Substitutions in a minibinder against RecX

The target is the regulatory protein RecX from Acholeplasmataceae.

Target sequence: MIVKEVRKLKTNYQVEFQNGYKLTIDEDTLVQYRLRPGIEVESVEVLQKAMEKHKLLNKAIKFASYGKSENQVIKYLNEQGMHNTYDAIMTLKKMRIIDDYKMIRGLQNKGYSYLQLEEKLKFYQFEQKDIDYALENYNERIPLYKQFKLALKKYEKETDYKKKQQKIYRYLMSKGFNEDSVMSVMNIS

Starting binder sequence: MRRLDYDEMWRVLDEVERKSKEISSDEEYARYLRELIKKYSNLRRLLYYGASPRTLEILEKYGQ

The two are predicted to dock like this:
């Protein structure tokens, strides 16, 4: 089929073929198949399949826009009916919409305890090898010190030293920090 | 930043293809693409679907 004319609609394009057939085409498919007057297309079916693929990809983009791992997006695409997700995932990676290592580094810098970080990494369904690597060299004493300084300010008006220390201890333990580390930072060692 | 219309889109995509062949330096070509993408809100997406393999490789390498 040969393209005769292309008209812009509000969000899409109307492609008219020389045989008089008209099809509404999204911009991505228009560009992918270079739909300009005189271009020959194998069939309308090829374009319709491409548009279905682009619709699924656009849903995945929206799903992942608030921070999703590769495995979360794979699961989403499977649930939407896409069984071979390789090309879609590679597209999202190239567009920088998903980036597991950047996400993991971001989580490592959020000030979590080791236990909180592990919980977050599992929640995002990262590969176990990446979780293990992220935790292997994680030093929770750095974020613990930051949280201790915040707790000192949070309870600065507590005048009873023993009560203040108990409140700070409970606050830090509630964040999941190791007890020996908490005792050390609080100068109780 | 404004959106490319249909006629502008093909002029820009054709120009990008010509520049891809003309500019042999990857770093210089990446700079050209970076500045061009800043002008048009839909150009990065159009390049992903319509551009040559070299252009896609450069966008990926230089974080465009």
């Amino acid at each position: 089929m040969i393209v005769k004319e292309v008209r812009k609609l509000k969000t899409n394009y109307q492609v008219e073929f020389q045989n008089g057939y008209k099809l509404t085409i999204d911009e991505d498919t228009l560009v992918q198949y270079r739909l300009r007057p005189g271009i020959e297309v194998e069939s309308v079916e090829v374009l319709q399949k491409a548009m279905e693929k682009h619709k699924l990809l656009n849903k995945a983009i929206k799903f992942a826009s608030y921070g999703k791992s590769e495995n979360q997006v794979i699961k989403y695409l499977n649930e939407q009916g896409m069984h071979n997700t390789y090309d879609a995932i590679m597209t999202l990676k190239k567009m920088r919409i998903i980036d597991d290592y950047k996400m993991i580094r971001g989580l490592q810098n959020k000030g979590y305890s080791y236990l909180q970080l592990e919980e977050k990494l599992k929640f995002y369904q990262f590969e176990q090898k990446d979780i293990d690597y992220a935790l292997e060299n994680y030093n929770e004493r750095i974020p613990l010190y930051k949280q201790f300084k915040l707790a000192l300010k949070k309870y600065e008006k507590e005048t009873d030293y023993k009560k203040k220390q108990q409140k700070i201890y409970r606050y830090l333990m509630s964040k999941g920090f190791n007890e020996d580390s908490v005792m050390s930072v609080m100068n109780i060692s | 930043m404004r959106r490319l219309d249909y006629d502008e889109m093909w002029r820009v995509l054709d120009e990008v293809e010509r520049k891809s062949k003309e500019i042999s330096s990857d770093e210089e070509y990446a700079r050209y693409l970076r500045e061009l993408i800043k002008k048009y809100s839909n150009l990065r997406r159009l390049l992903y679907y319509g551009a040559s393999p070299r252009t896609l490789e450069i966008l990926e390498k230089y974080g465009q």

None of these binders has been made or assayed, so every structure and binding effect is a prediction.

1. The first mutant is W10K+Y48H+E60Y. In the starting binder, which is the initial parent, W10 lies against target R34 and R36, Y48 rests on target K94, and the E60 backbone hydrogen-bonds to target R96. Introduced together, the substitutions give a predicted affinity that is severely compromised. No reliable bound arrangement emerges. Losing two large aromatic side chains and placing a lysine beside arginines could both hurt, but their effects cannot be separated.

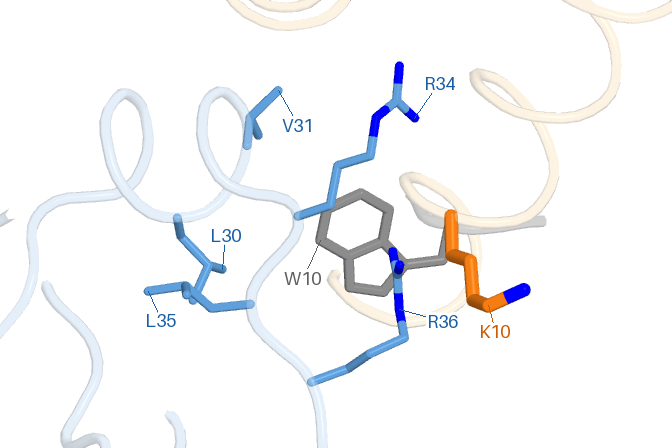
W10K near target R34 and R36, with the old side chain in gray, the new one in orange and target residues in blue. Only one of the repeated predictions is pictured each time, with dashes for its possible hydrogen bonds; the text goes by what most predictions agree on, which may be fewer bonds.

2. In M9Y+R44F+G50S, the original M9 touches target V31, R44 grazes target K94, M95 and R96, and the G50 backbone hydrogen-bonds to target R34. With these substitutions in place, predicted binding is weaker than for the parent. Y9 hydrogen-bonds to target Y13 and E27 and contacts E27, L30 and V31, while F44 only brushes target M95 and S50 loses the backbone bond. That loss may outweigh the added contacts, though no substitution is isolated.

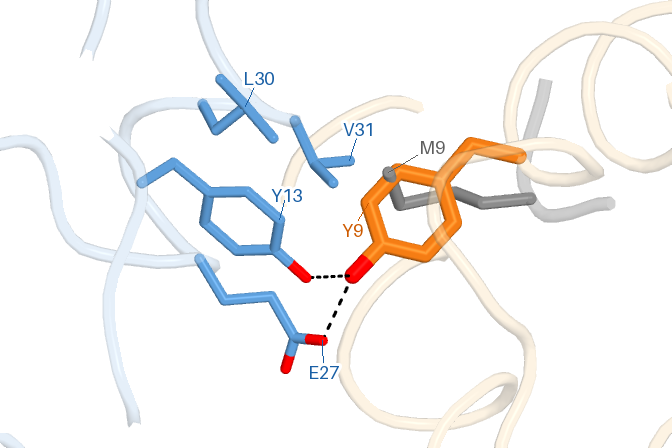
M9Y among target Y13, E27, L30 and V31.

3. D14S+R45P+Y49F alters D14, which forms a salt bridge with target R36; R45, which pairs with target D28 and hydrogen-bonds to N58; and Y49, which lies on target D28 and H54. If this set is introduced, the computed verdict for binding is major impairment. The binder cannot be placed with confidence. Two salt bridges are no longer possible, and proline probably distorts the binder's third helix.

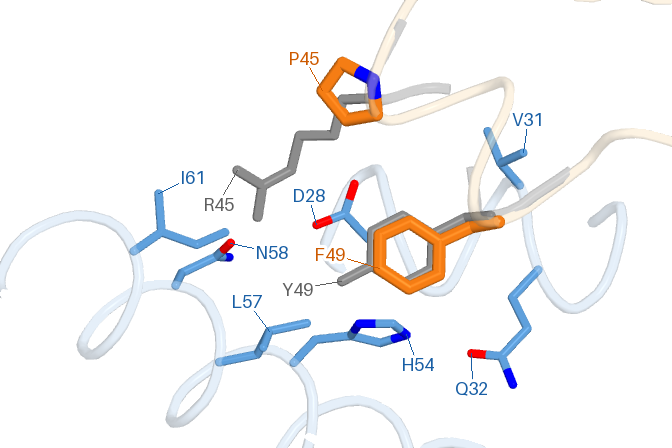
Y49F and R45P near target D28, H54 and N58.

4. L13R+L46W+Y49H changes L13, which skims target V31, L46, which sits against target E27 and V31, and Y49 on target D28 and H54. In the prediction, this mutant seems to bind far less strongly than the parent. There is no trustworthy complex to inspect, but tryptophan may be too bulky beside target V31, and arginine poorly suited to that nonpolar side chain.

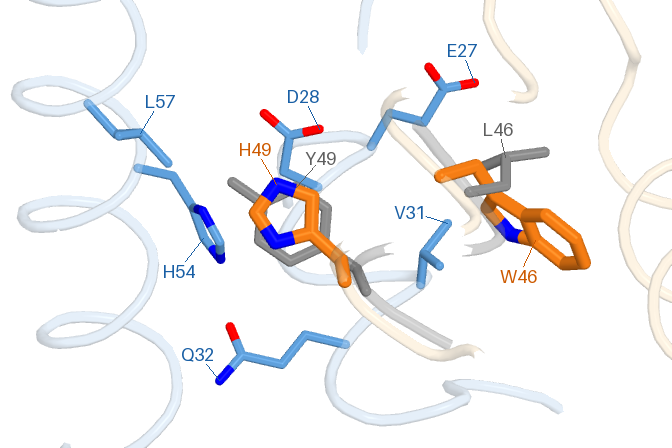
Y49H and L46W near target E27, D28, V31 and H54.

5. E17D shortens a binder side chain that has no consistent contact with the target. Under E17D, modelled binding is essentially unaffected, so the parent stays. Both D17 and binder D14 gain salt bridges to target R34. Such pairs may earn little here because the charges must give up favorable interactions with water.

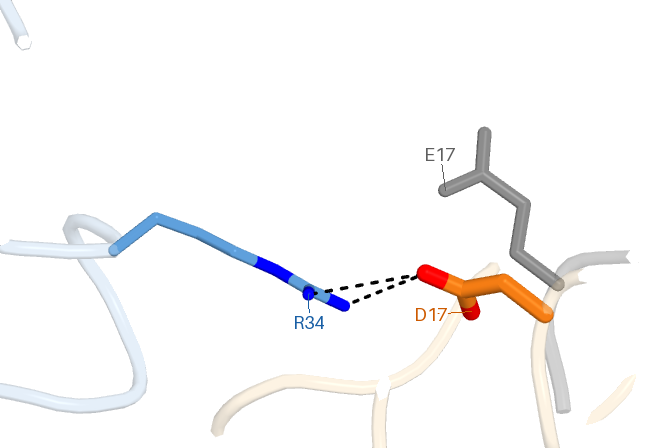
E17D beside target R34.

6. L13V+G50Y replaces the leucine that skims target V31 and the glycine whose backbone bonds to target R34. Introduced into the binder, the pair gives a computed affinity that is greatly reduced. No dependable binding mode appears. A plausible explanation is that position 50 has little room for a side chain, which would also fit mutant 2, although neither mutant changes it alone.

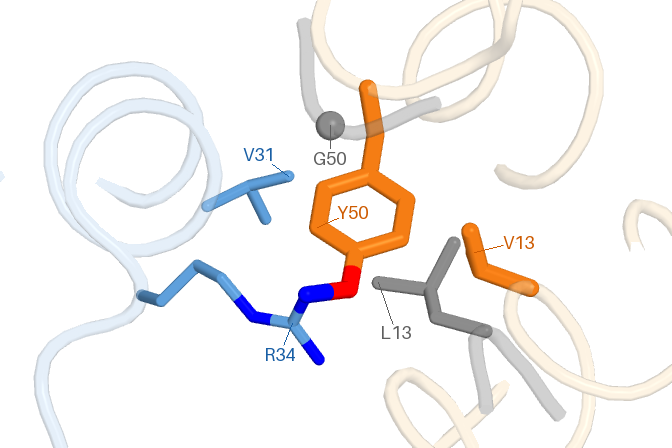
G50Y and L13V near target V31 and R34.

7. L46M exchanges the third-helix leucine lying against target E27 and V31. With L46M in place, predicted binding is stronger than for the parent, and this mutant becomes the new parent. M46 touches the same two residues, while binder M9 shifts from target V31 to L30. The contacts alone do not explain the gain; the flexible, unbranched methionine may simply fit this surface better.

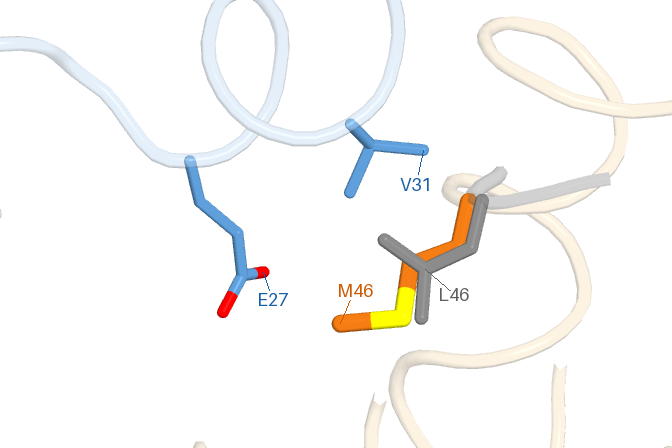
L46M against target E27 and V31.

8. Y6N+R45A removes a ring nestled against target V6, Y13 and L30, along with the arginine that engages target D28 and N58. If both substitutions are introduced, the predicted verdict is severe impairment. The binder's position on the target becomes uncertain, probably because attachment points on its first and third helices disappear together.

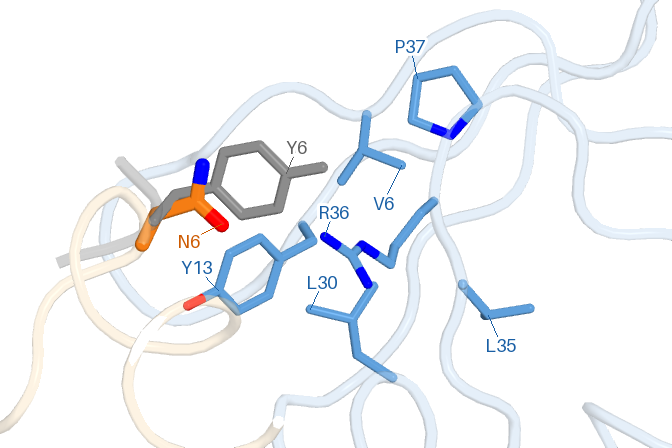
Y6N near target V6, Y13 and L30.

9. Y6E changes only that tyrosine on target V6, Y13 and L30. The mutant seems, by computation, to bind less strongly than the parent. E6 contacts target K8 in place of those three residues, and binder W10 picks up target L30. This largely nonpolar patch likely prefers a broad ring to a carboxylate.

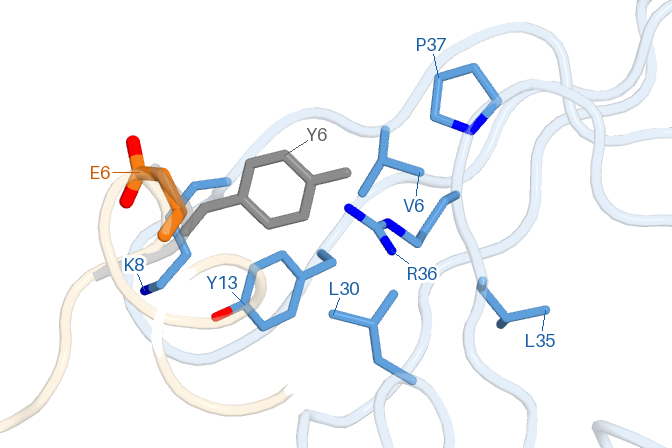
Y6E with target V6, K8, Y13 and L30.

10. In D5E+Y48F+Y49F, the original D5 is a loop residue without a lasting target contact. Y48 rests on target K94 and M95 and hydrogen-bonds to the K94 backbone, while Y49 lies on target D28, H54 and L57. Under these substitutions, predicted binding is better, and all three pass into the parent. Both phenylalanines keep the packing partners, though the hydrogen bond is gone. E5 brushes target K8, and binder L13 settles onto target V31. The rings apparently matter more than their hydroxyls, but no single substitution can take the credit.

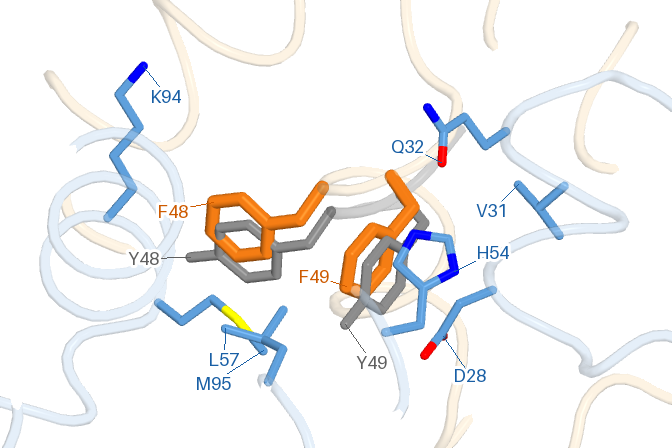
Y49F and Y48F near target D28, H54, L57, K94 and M95.

11. W10F shrinks the ring lying against target R34 and R36. Introduced into the binder, it gives a predicted affinity that is conserved, and the parent keeps W10. F10 touches both arginines plus target L35, while binder Y6 and R44 gain hydrogen bonds to the target backbone at L35 and M95, respectively. A smaller aromatic face appears sufficient for these arginines.

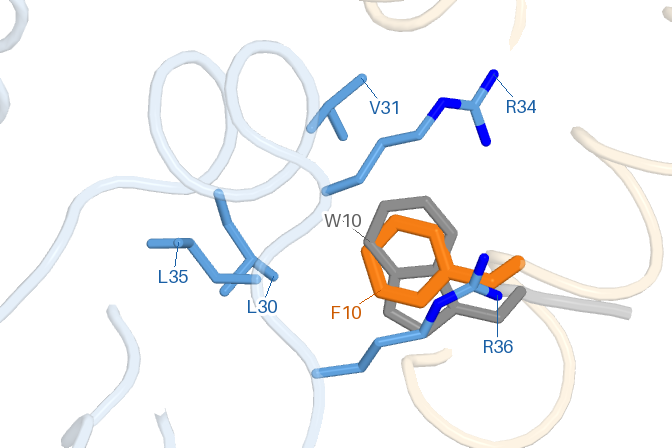
W10F beside target R34, L35 and R36.

12. L56V+E60A falls in the binder's fourth helix, where L56 has no persistent target contact and E60 now leans on target K94. With the pair in place, modelled binding is stronger than for the parent, and both substitutions are carried forward. V56 grazes target K94, while A60 keeps the K94 contact and bonds through its backbone to target R96. Binder R44 gains a hydrogen bond to the target M95 backbone. Smaller side chains may let this helix sit more snugly.

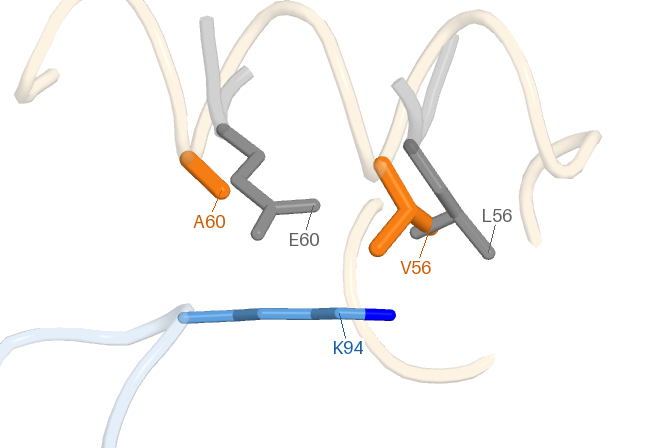
E60A and L56V near target K94.

13. F49Y restores the hydroxyl to the ring on target D28, H54 and L57. If it is introduced, the expected verdict for binding is no real change, so F49 remains. Y49 meets the same three residues, suggesting that either ring serves. This also hints that the gain in mutant 10 owes more to its other substitutions.

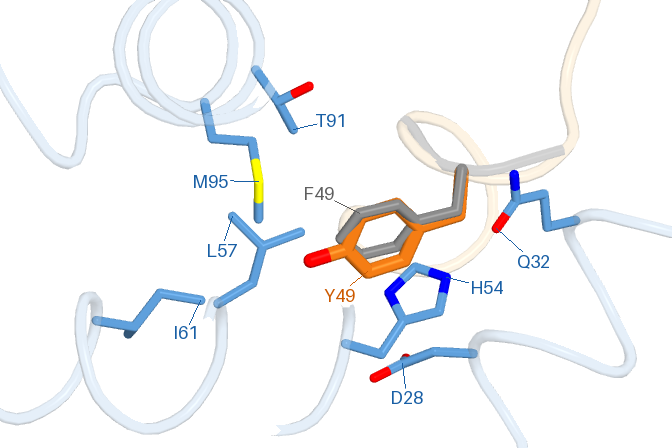
F49Y against target D28, H54 and L57.

14. R3Y+D14Q+V56D alters R3, which pairs with target E27 but sits near the like charge of K8; D14, which bridges to target R34 and R36; and V56, which grazes target K94. This mutant is predicted to bind far less strongly than the parent. Y3 hydrogen-bonds to target E27, and Q14 scarcely reaches target R36. D56 forms a salt bridge with target K94, but binder A60 loses its K94 contact and binder R44 its bond to target M95. One new ion pair probably cannot repay the three lost.

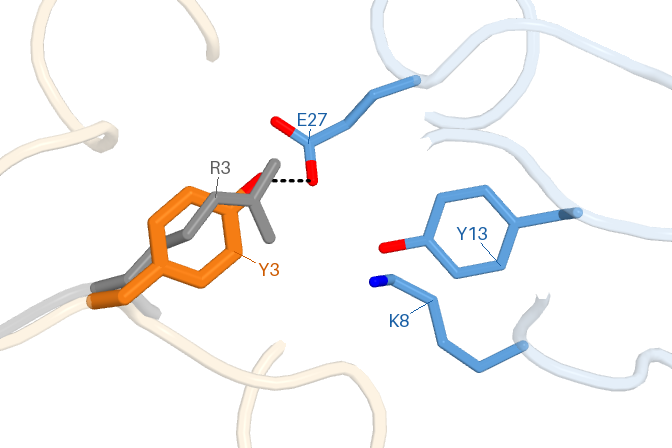
R3Y near target K8, Y13 and E27.

15. R44V removes the arginine that hydrogen-bonds to the target M95 backbone. Under R44V, computed binding is about the same, and the parent is retained. V44 makes no regular target contact, but binder Q64 now bonds to the target K94 backbone and lies against target R96. Either the arginine contributes little or these new contacts compensate.

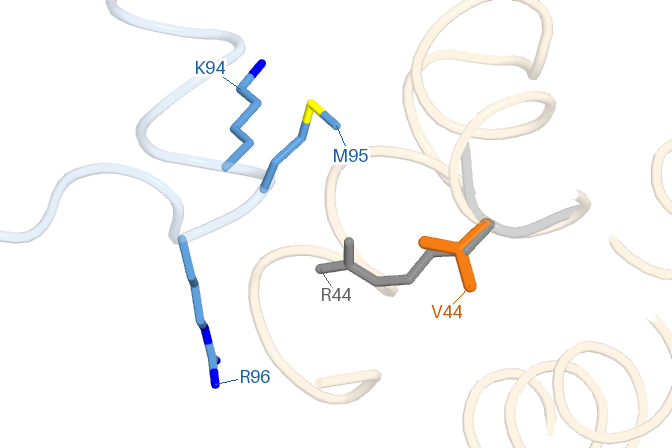
R44V near target K94, M95 and R96.

The best design overall is mutant 12, which carries D5E+L46M+Y48F+Y49F+L56V+E60A. It is predicted to bind far better than the starting binder, with a confidently modelled interface.

Final binder sequence: MRRLEYDEMWRVLDEVERKSKEISSDEEYARYLRELIKKYSNLRRMLFFGASPRTVEILAKYGQ

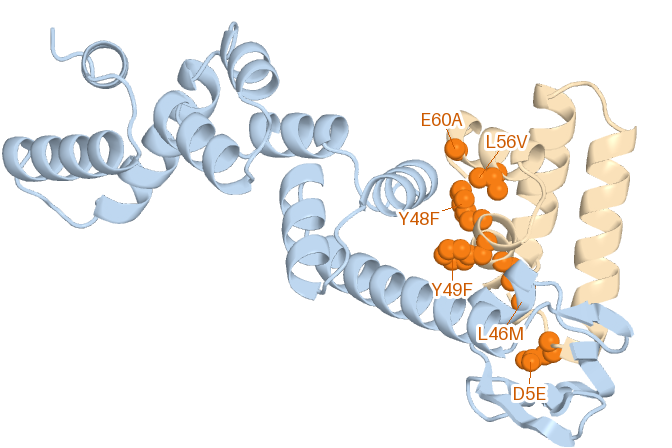
The whole final complex, with the target in pale blue, the binder in pale orange and side chains that differ from the start as orange spheres.

Against RecX, the predictions favor aromatic packing supported by complementary charges. On the binder's first helix, that means tyrosine at 6 for target V6, Y13 and L30, and tryptophan or phenylalanine at 10 for target R34 and R36. On the third, it means methionine over leucine at 46 for target E27 and V31, phenylalanine at 48 for target K94 and M95, and phenylalanine or tyrosine at 49 for target D28, H54 and L57.

The case for F48 rests on combined substitutions, as does the case for small nonpolar side chains at binder positions 56 and 60. The same caution applies to the favored charge pairs: binder R3 with target E27, binder D14 with target R34 and R36, and binder R45 with target D28. Binder positions 17 and 44 look more tolerant. The predictions argue against replacing binder Y6 with a smaller polar or acidic residue and, more tentatively, against stripping those salt bridges, putting proline in the third helix, or crowding binder positions 46 and 50 with large rings.